# A nanobody against a Streptomyces barstar family protein

An arginine stood out at this site, a positive charge at the start of a strand that continued with threonine, tyrosine and valine. It belonged to our target, a barstar family protein from Streptomyces. All structures and binding effects described here were computed, and none was measured experimentally.

Target sequence: MPWVHVVPEQGALPVDLLLTGRTYVARLDGRQMCDTDAVFQQFYDGLRLPDYFGWNWNALHDCLGDLAWLPADQYVLIVEAADAALPDDPATRRQLFRTLLRAGRRWSSVKRPEGIDLSRLLVVMSCDAASVADVREQVRSCWEETVSSADSSAVSSPVSSAVSSTASP

Starting nanobody: QVKLQESGGGLVQPGESLTLSCAVSVRLIRFDSLGWYRQAPGKQREMVASIERSGKINYLDSVKGRFTVSRDNTKNTVKLQMNSLKPEDTAIYYCNAIETRGQTIDIYWGQGTQVTVSS

Structure prediction before any mutation:
């Protein structure tokens, strides 16, 4: 998945992505994501979600596929401390990761503005260096699950394998 | 419109020096980062040197001690002094500027200038 990056947290430096043009950067804090409502609040504030946002996962998915109220050539969603999100609720953490993966997939098929080399929506998950391999595995697992349920033809995505292979086990 | 124009590239022998210059069409104080990237054939573009608004300067490890980046806020120019050039420094060099406006970042590139160090 070329639209998702799991990186060790270092000095708040953006991922070395060769961005160009106007880019909107949303910073979401995984330390603040203690439950589902807190997750939605992070997205609401970070992406300035519109008043019609329905405060549920389907509504979030729809907003992430739109972003028309934030005119930009590219969007970067940074989930800081992704390893700290939803520490007592792994099922909801998987739902968060799945929502981000589906949004990135949706944008990966949108025609890019001239001069844009990367997907128009990029997701960066930063975490403790010791947690990078675990977070990468969670992302890969959520992706395999997403591909299996969405595509009854059982196409294995090479992207899921690539994400797994970039993690040091 | 913001325009970045590089100059000063050329063909040189190993050990020689070049100075690259980037003319910027607006005041440099607008930008949070100004710098130089390079791209060799078949390779990804990489940061060579940058100056942050604070004055903090960053260099690619392989050029530290040989390259010096500077800016002139009066003339709206950014310069890269490249000393002790090596064949592996051969690349197109790009001027880069980043302007932050709240949660929006505007990223500008020049068209590039070729530097060739003969082997």
């Amino acid at each position: 998945m070329p639209w998702v990056h799991v990186v060790p947290e270092q000095g708040a430096l953006p991922v070395d992505l060769l961005l160009t043009g106007r880019t909107y950067v949303a910073r979401l804090d995984g330390r603040q994501m203690c439950d589902t409502d807190a997750v939605f609040q992070q997205f609401y504030d970070g992406l300035r979600l519109p008043d019609y946002f329905g405060w549920n996962w389907n509504a979030l998915h729809d907003c992430l596929g739109d972003l028309a109220w934030l005119p930009a050539d590219q969007y970067v969603l940074i989930v800081e401390a992704a390893d700290a999100a939803l520490p007592d609720d792994p099922a909801t953490r998987r739902q968060l990761f799945r929502t981000l993966l589906r949004a990135g997939r949706r944008w990966s098929s949108v025609k890019r503005p001239e001069g844009i080399d990367l997907s128009r929506l990029l997701v960066v998950m930063s975490c403790d260096a010791a947690s990078v391999a675990d977070v990468r595995e969670q992302v890969r697992s959520c992706w395999e699950e997403t591909v299996s349920s969405a595509d009854s033809s059982a196409v294995s995505s090479p992207v899921s394998s690539a994400v797994s292979s970039t993690a040091s086990p | 419109q913001v325009k970045l124009q590089e100059s000063g590239g050329g063909l040189v022998q190993p050990g020689e020096s070049l100075t690259l210059s980037c003319a910027v069409s607006v005041r440099l104080i607008r930008f949070d980062s100004l710098g130089w990237y390079r791209q060799a054939p078949g390779k990804q573009r990489e940061m060579v040197a940058s100056i942050e608004r604070s004055g903090k300067i960053n260099y690619l490890d392989s050029v530290k001690g040989r390259f010096t980046v500077s800016r002139d806020n009066t003339k709206n120019t950014v310069k890269l002094q490249m000393n002790s050039l090596k064949p592996e420094d051969t690349a197109i060099y790009y001027c880069n500027a980043i302007e932050t406006r709240g949660q929006t970042i505007d990223i500008y590139w020049g068209q590039g200038t070729q530097v060739t160090v003969s082997s």

Numbering runs sequentially along each chain, without an antibody scheme. In the starting model, the binder's CDR3 loop lay alongside that strand, with Gln103, Ile105 and Ile107 making backbone hydrogen bonds to target Val25, Thr23 and Gly21, respectively. Binder Asp106 formed a salt bridge with the arginine, Arg22, while binder Arg101 placed a like charge nearby. From the framework, Tyr37 and Arg45 rested on target Leu18, and Trp109 met target Leu19 and Thr20.

Trial 1. We began with two binder substitutions, T104I and I107H. Thr104 had touched target Arg22, and Ile107 had lain against target Leu19 and Thr20. Predicted binding was improved, and this became the running best. His107 kept the old contacts, while Ile104 reached target Tyr24 as well as Arg22. The added nonpolar contact may have helped, although neither substitution was tested alone.

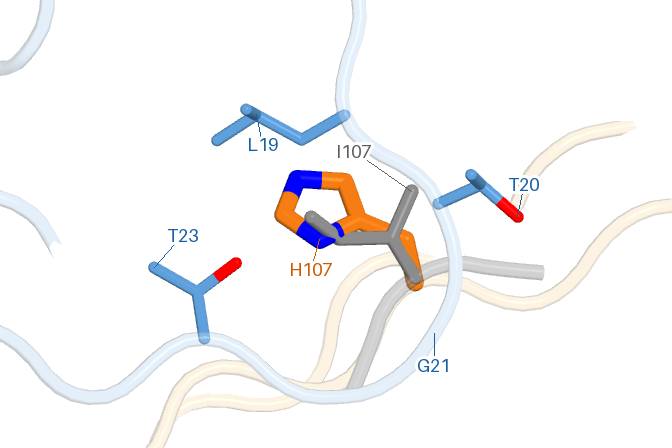
I107H beside target Leu19, Thr20 and Gly21, with the old side chain gray, the new one orange and target residues blue. In every panel, a dashed line is a polar contact in that particular model; the text goes by what most predictions agree on, which may be fewer bonds.

Trial 2. H107Q replaced the ring resting on target Leu19 and Thr20 with a flexible amide. The calculation disfavored it. Gln107 held the backbone bond to target Gly21 but lost both packing contacts, which suggested that a close fit against this target loop mattered.

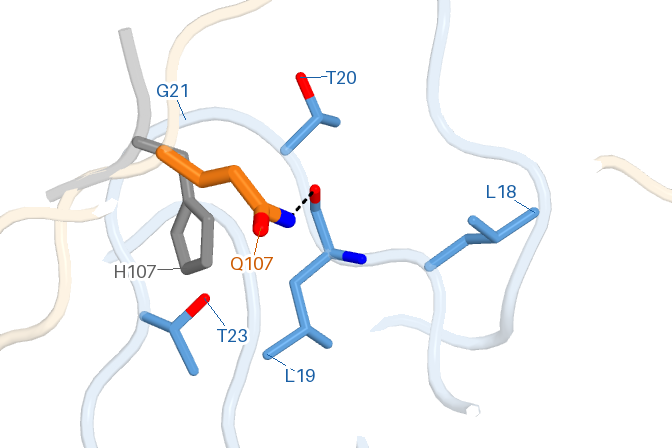
H107Q with target Leu19, Thr20 and Gly21.

Trial 3. I104Q and I105N put amides in place of two isoleucines, the first touching target Arg22 and Tyr24, the second target Val25. Predicted binding was greatly reduced. No reliable pose emerged, so lost nonpolar contact along the strand was only a plausible explanation.

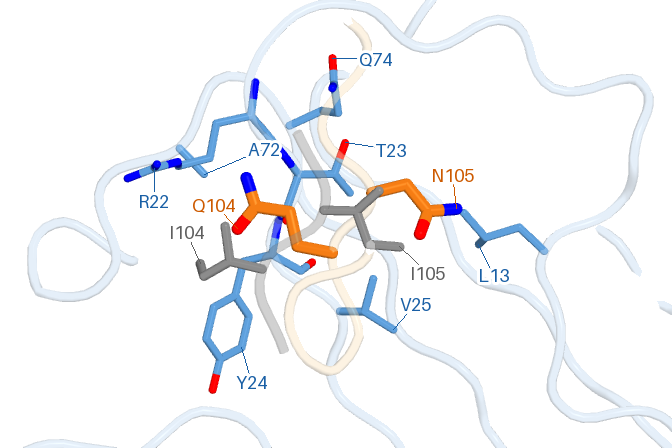
I104Q and I105N laid onto the earlier pose, near target Arg22, Tyr24 and Val25.

Trial 4. D106T removed the negative charge paired with target Arg22. By the score, this design was inferior to the running best. Thr106 touched target Gly21 instead, and since this was a single substitution, the missing salt bridge was the likely cause.

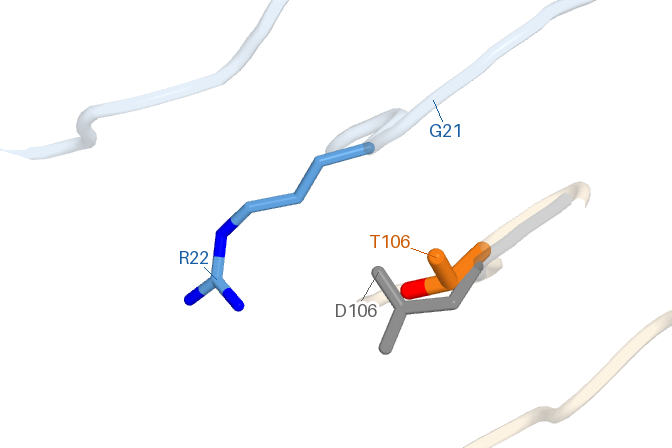
D106T with target Gly21 and Arg22.

Trial 5. I104Y and D106Q changed two neighbors of target Arg22: the isoleucine that also touched Tyr24, and the bridging aspartate. The pair was strongly disfavored. Tyr104 kept both contacts, while Gln106 lay against Arg22 and hydrogen-bonded to the backbone of target Gly21. A neutral hydrogen bond apparently could not replace the charge pair, though the bulk of tyrosine may also have cost something.

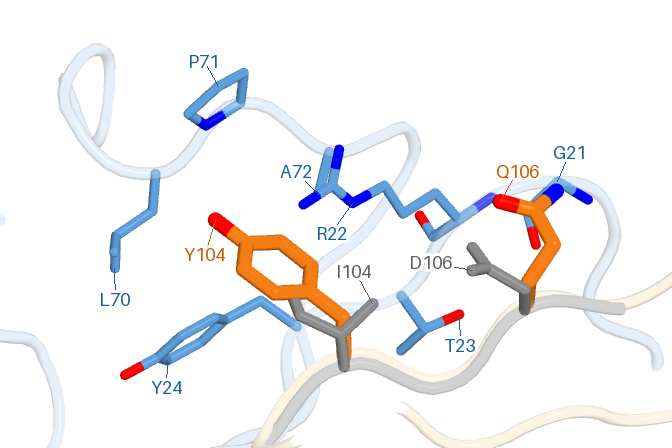
I104Y and D106Q with target Gly21, Arg22 and Tyr24.

Trial 6. Q103V altered a glutamine that lay against target Tyr24 and hydrogen-bonded through its side chain to that residue and to the backbones of target Val25 and Gly46. Predicted binding was sharply reduced, and the model could not place the binder with confidence. Valine has no side-chain hydrogen-bonding group, which probably counted against it.

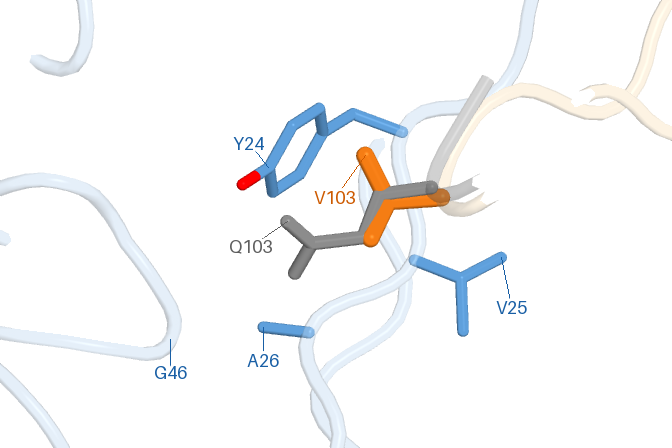
Q103V with target Tyr24, Val25 and Gly46.

Trial 7. I105M lengthened the side chain covering target Val25. Predicted binding was essentially unchanged, and the running best kept Ile105. Methionine preserved both that contact and the backbone bond to target Thr23, so either nonpolar shape seemed to serve.

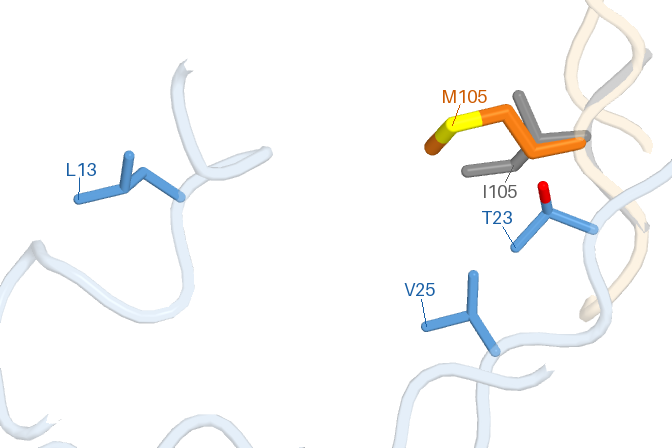
I105M with target Leu13, Thr23 and Val25.

Trial 8. Q103V was combined with H107M, replacing the amide at target Tyr24 and Val25 and the ring at target Leu19 and Thr20. The result was far inferior by the score. In a shifted pose, Met107 touched target Val15 and Leu18, and binder Ile98 also reached Val15. Val103 retained its backbone pairing and Tyr24 contact, but the new packing apparently did not offset the lost side-chain hydrogen bonds and loop contacts.

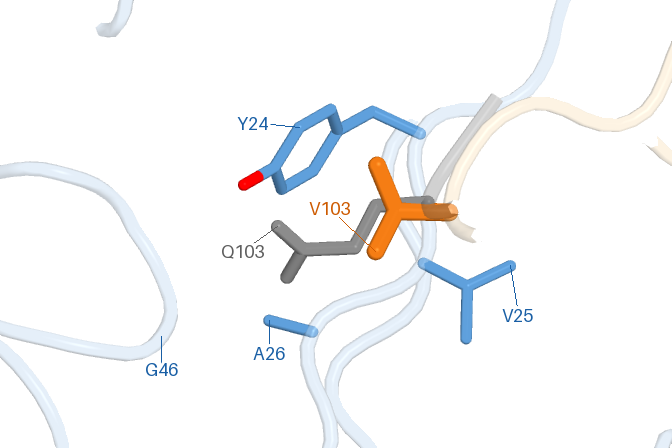
Q103V beside target Tyr24, Val25, Ala26 and Gly46.

Trial 9. Q103G removed the side chain bonded to target Tyr24, Val25 and Gly46, while I105L reshaped the one lying on Val25. The calculation strongly disfavored this design and gave no dependable pose. Since position 105 had accepted methionine, flexible glycine was the likelier culprit, but leucine was never tested alone.

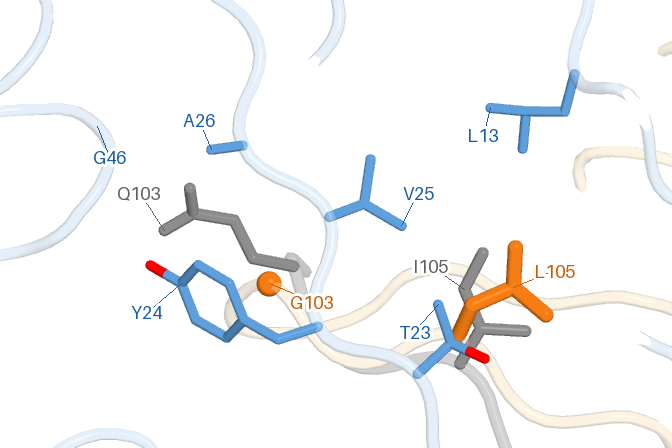
Q103G and I105L with target Thr23, Tyr24 and Val25.

Trial 10. I104L and D106S exchanged the isoleucine spanning target Arg22 and Tyr24 and the aspartate paired with Arg22. Predicted binding was reduced by a wide margin. Leu104 touched only Tyr24, and Ser106 merely grazed target Gly21 and Arg22, although binder Trp109 gained contact with target Leu18. Both positions had largely let go of the arginine, which probably explained the result.

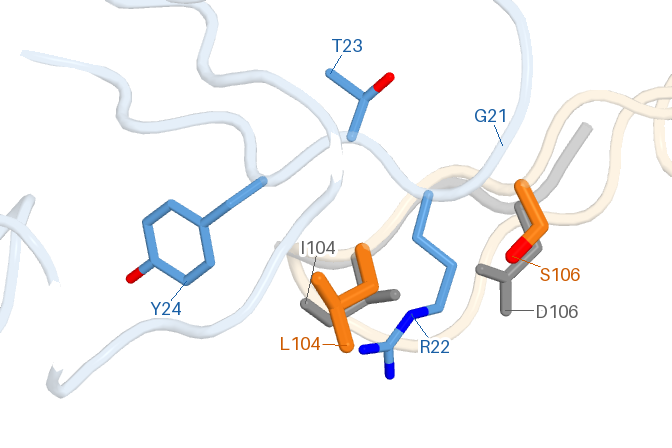
I104L and D106S with target Gly21, Arg22 and Tyr24.

Trial 11. Q103M and I105N made the hydrogen-bonding residue beside target Tyr24 nonpolar and the nonpolar residue on target Val25 polar. This design scored as far inferior to the running best. Its pose was too uncertain to read, but each side chain plausibly lacked the chemistry its predecessor had supplied.

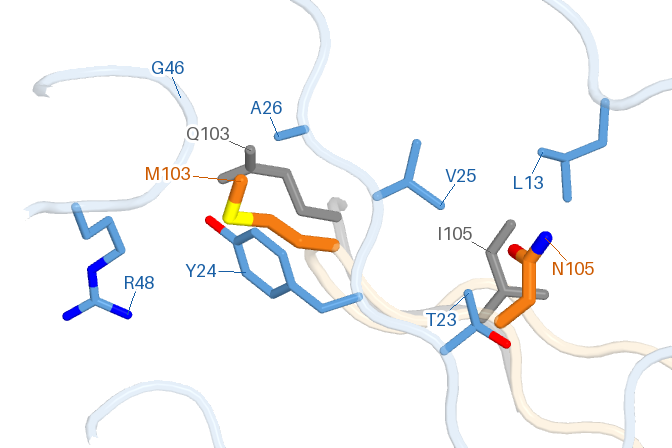
Q103M and I105N laid onto the earlier pose, near target Thr23, Tyr24 and Val25.

Trial 12. H107S put a small hydroxyl side chain where the ring had met target Leu19 and Thr20. The calculation favored it, and Ser107 joined Ile104 in the running best. Serine still touched Leu19 and now hydrogen-bonded to its backbone. Binder Ile105 also reached Leu19, and binder Trp109 gained a hydrogen bond to Thr20. The smaller residue may have let the binder settle closer to the loop.

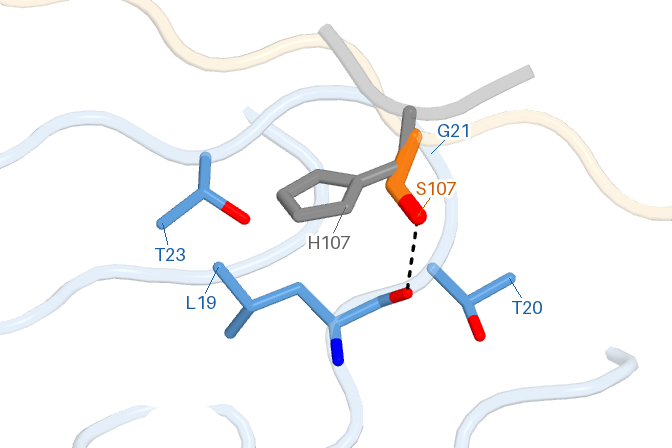
H107S with target Leu19, Thr20 and Gly21.

Trial 13. Q103V and I104P replaced the glutamine bonded to target Val25 and the isoleucine across target Arg22 and Tyr24. Predicted binding was greatly reduced, with no trustworthy pose. Beyond the loss of the amide, proline may have distorted the extended backbone needed for strand pairing.

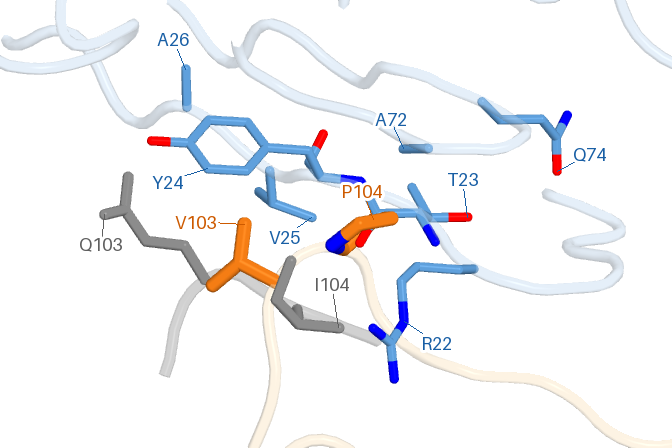
Q103V and I104P laid onto the earlier pose, near target Arg22, Tyr24 and Val25.

Trial 14. I105T and D106P changed the residue touching target Leu19 and Val25 and the partner of target Arg22. These substitutions were heavily disfavored. The binder's placement was unresolved, but proline removed the charge and restricted the backbone, while threonine offered less nonpolar surface. Any of these could have contributed.

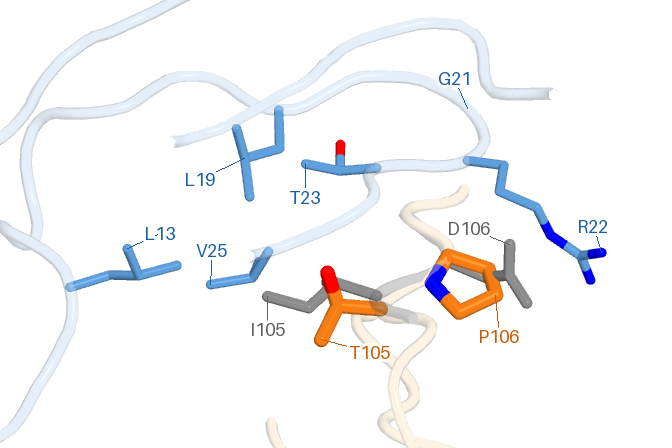
I105T and D106P laid onto the earlier pose, near target Leu19, Arg22 and Val25.

Trial 15. I105V shortened the side chain on target Leu19 and Val25, and D106Y replaced the acid facing target Arg22. The design was inferior by the score. Val105 kept Val25 but lost Leu19, and Tyr106 leaned on Arg22 without a salt bridge. Hydrogen bonds from binder Gln103 to target Gly46 and binder Trp109 to target Thr20 disappeared. A new one, from binder Tyr37 to the target's Val15 backbone, seemed insufficient compensation.

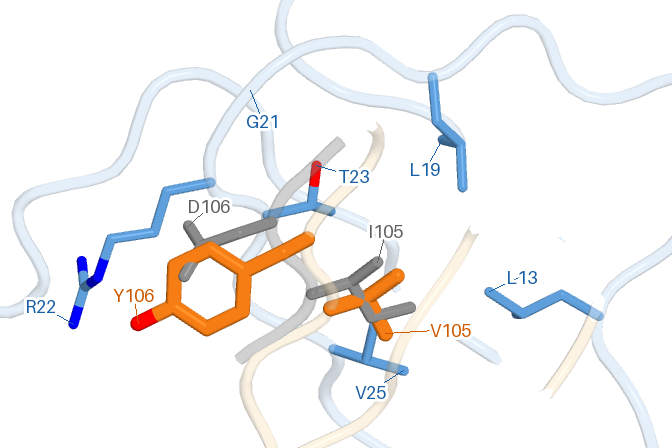
I105V and D106Y with target Leu19, Arg22 and Val25.

Trial 16. Q103N shortened the amide bonded to target Tyr24, Val25 and Gly46, while S107T added a methyl group to the serine bonded to target Leu19. Predicted binding was improved, and both substitutions entered the running best. Asn103 kept its Tyr24 packing and Val25 hydrogen bonds but gave up the bonds to Tyr24 and Gly46. Thr107 lay against target Leu19 and Thr20 without serine's side-chain bond, and binder Trp109 lost its bond to Thr20. A better fit may have outweighed these losses, but the contacts did not clearly explain the gain or assign it to either substitution.

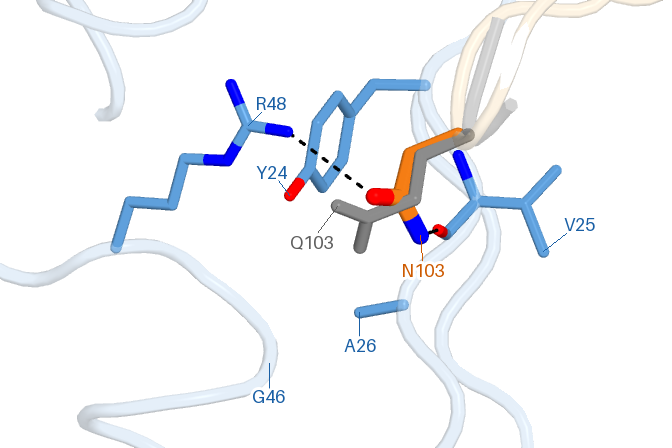
Q103N with target Tyr24, Val25 and Gly46.

Trial 17. I105E introduced a charge where isoleucine had covered target Val25, and T107W placed a large ring where threonine had met target Leu19 and Thr20. The calculation strongly disfavored the pair. The backbone pairing slipped by two residues, joining Glu105 to target Val25 and Trp107 to target Thr23. Glu105 formed a salt bridge with target Arg27, and Trp107 touched target Leu13 and Val15. These new partners apparently could not make up for the original alignment.

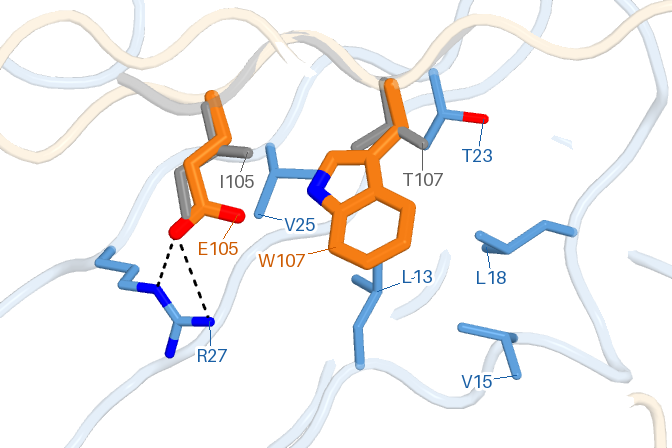
I105E and T107W near target Leu13, Val15, Val25 and Arg27, with the old binder laid onto the new pose.

The best design overall came from trial 16. It carried Q103N, T104I and I107T relative to the start, was far superior to it by the score, and had a confidently predicted interface.

Final sequence: QVKLQESGGGLVQPGESLTLSCAVSVRLIRFDSLGWYRQAPGKQREMVASIERSGKINYLDSVKGRFTVSRDNTKNTVKLQMNSLKPEDTAIYYCNAIETRGNIIDTYWGQGTQVTVSS

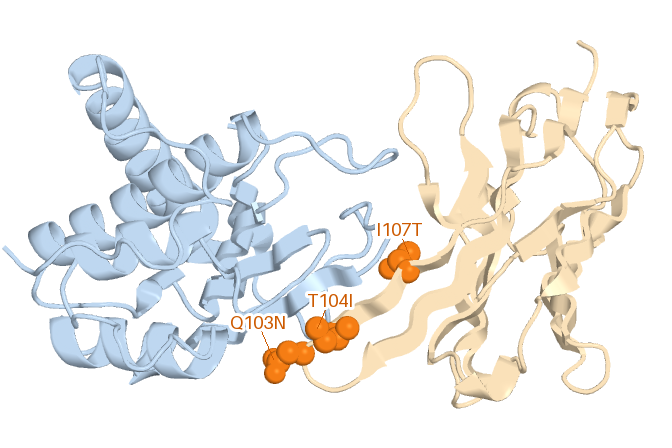
The whole final complex, with the target pale blue, the binder pale orange and side chains that differ from the start as orange spheres.

So what did this target want from a binder? The predictions favored a CDR3 paired through the backbone at positions 103, 105 and 107 with target Val25, Thr23 and Gly21, supported by framework contacts around target Leu18 to Thr20. At binder position 103 they favored an amide, asparagine or glutamine, able to bond to the Val25 backbone. The preferred designs had isoleucine at 104 across target Arg22 and Tyr24, a nonpolar residue at 105, where isoleucine and methionine were comparable, and aspartate at 106 to pair with Arg22. At 107 they had a small serine or threonine against target Leu19.

The calculation argued against removing the charge at 106 or the amide at 103, and against glutamine at 107. Polar residues at 105, proline within the paired stretch, and methionine or tryptophan at 107 also looked best avoided, though these were seen only alongside other substitutions.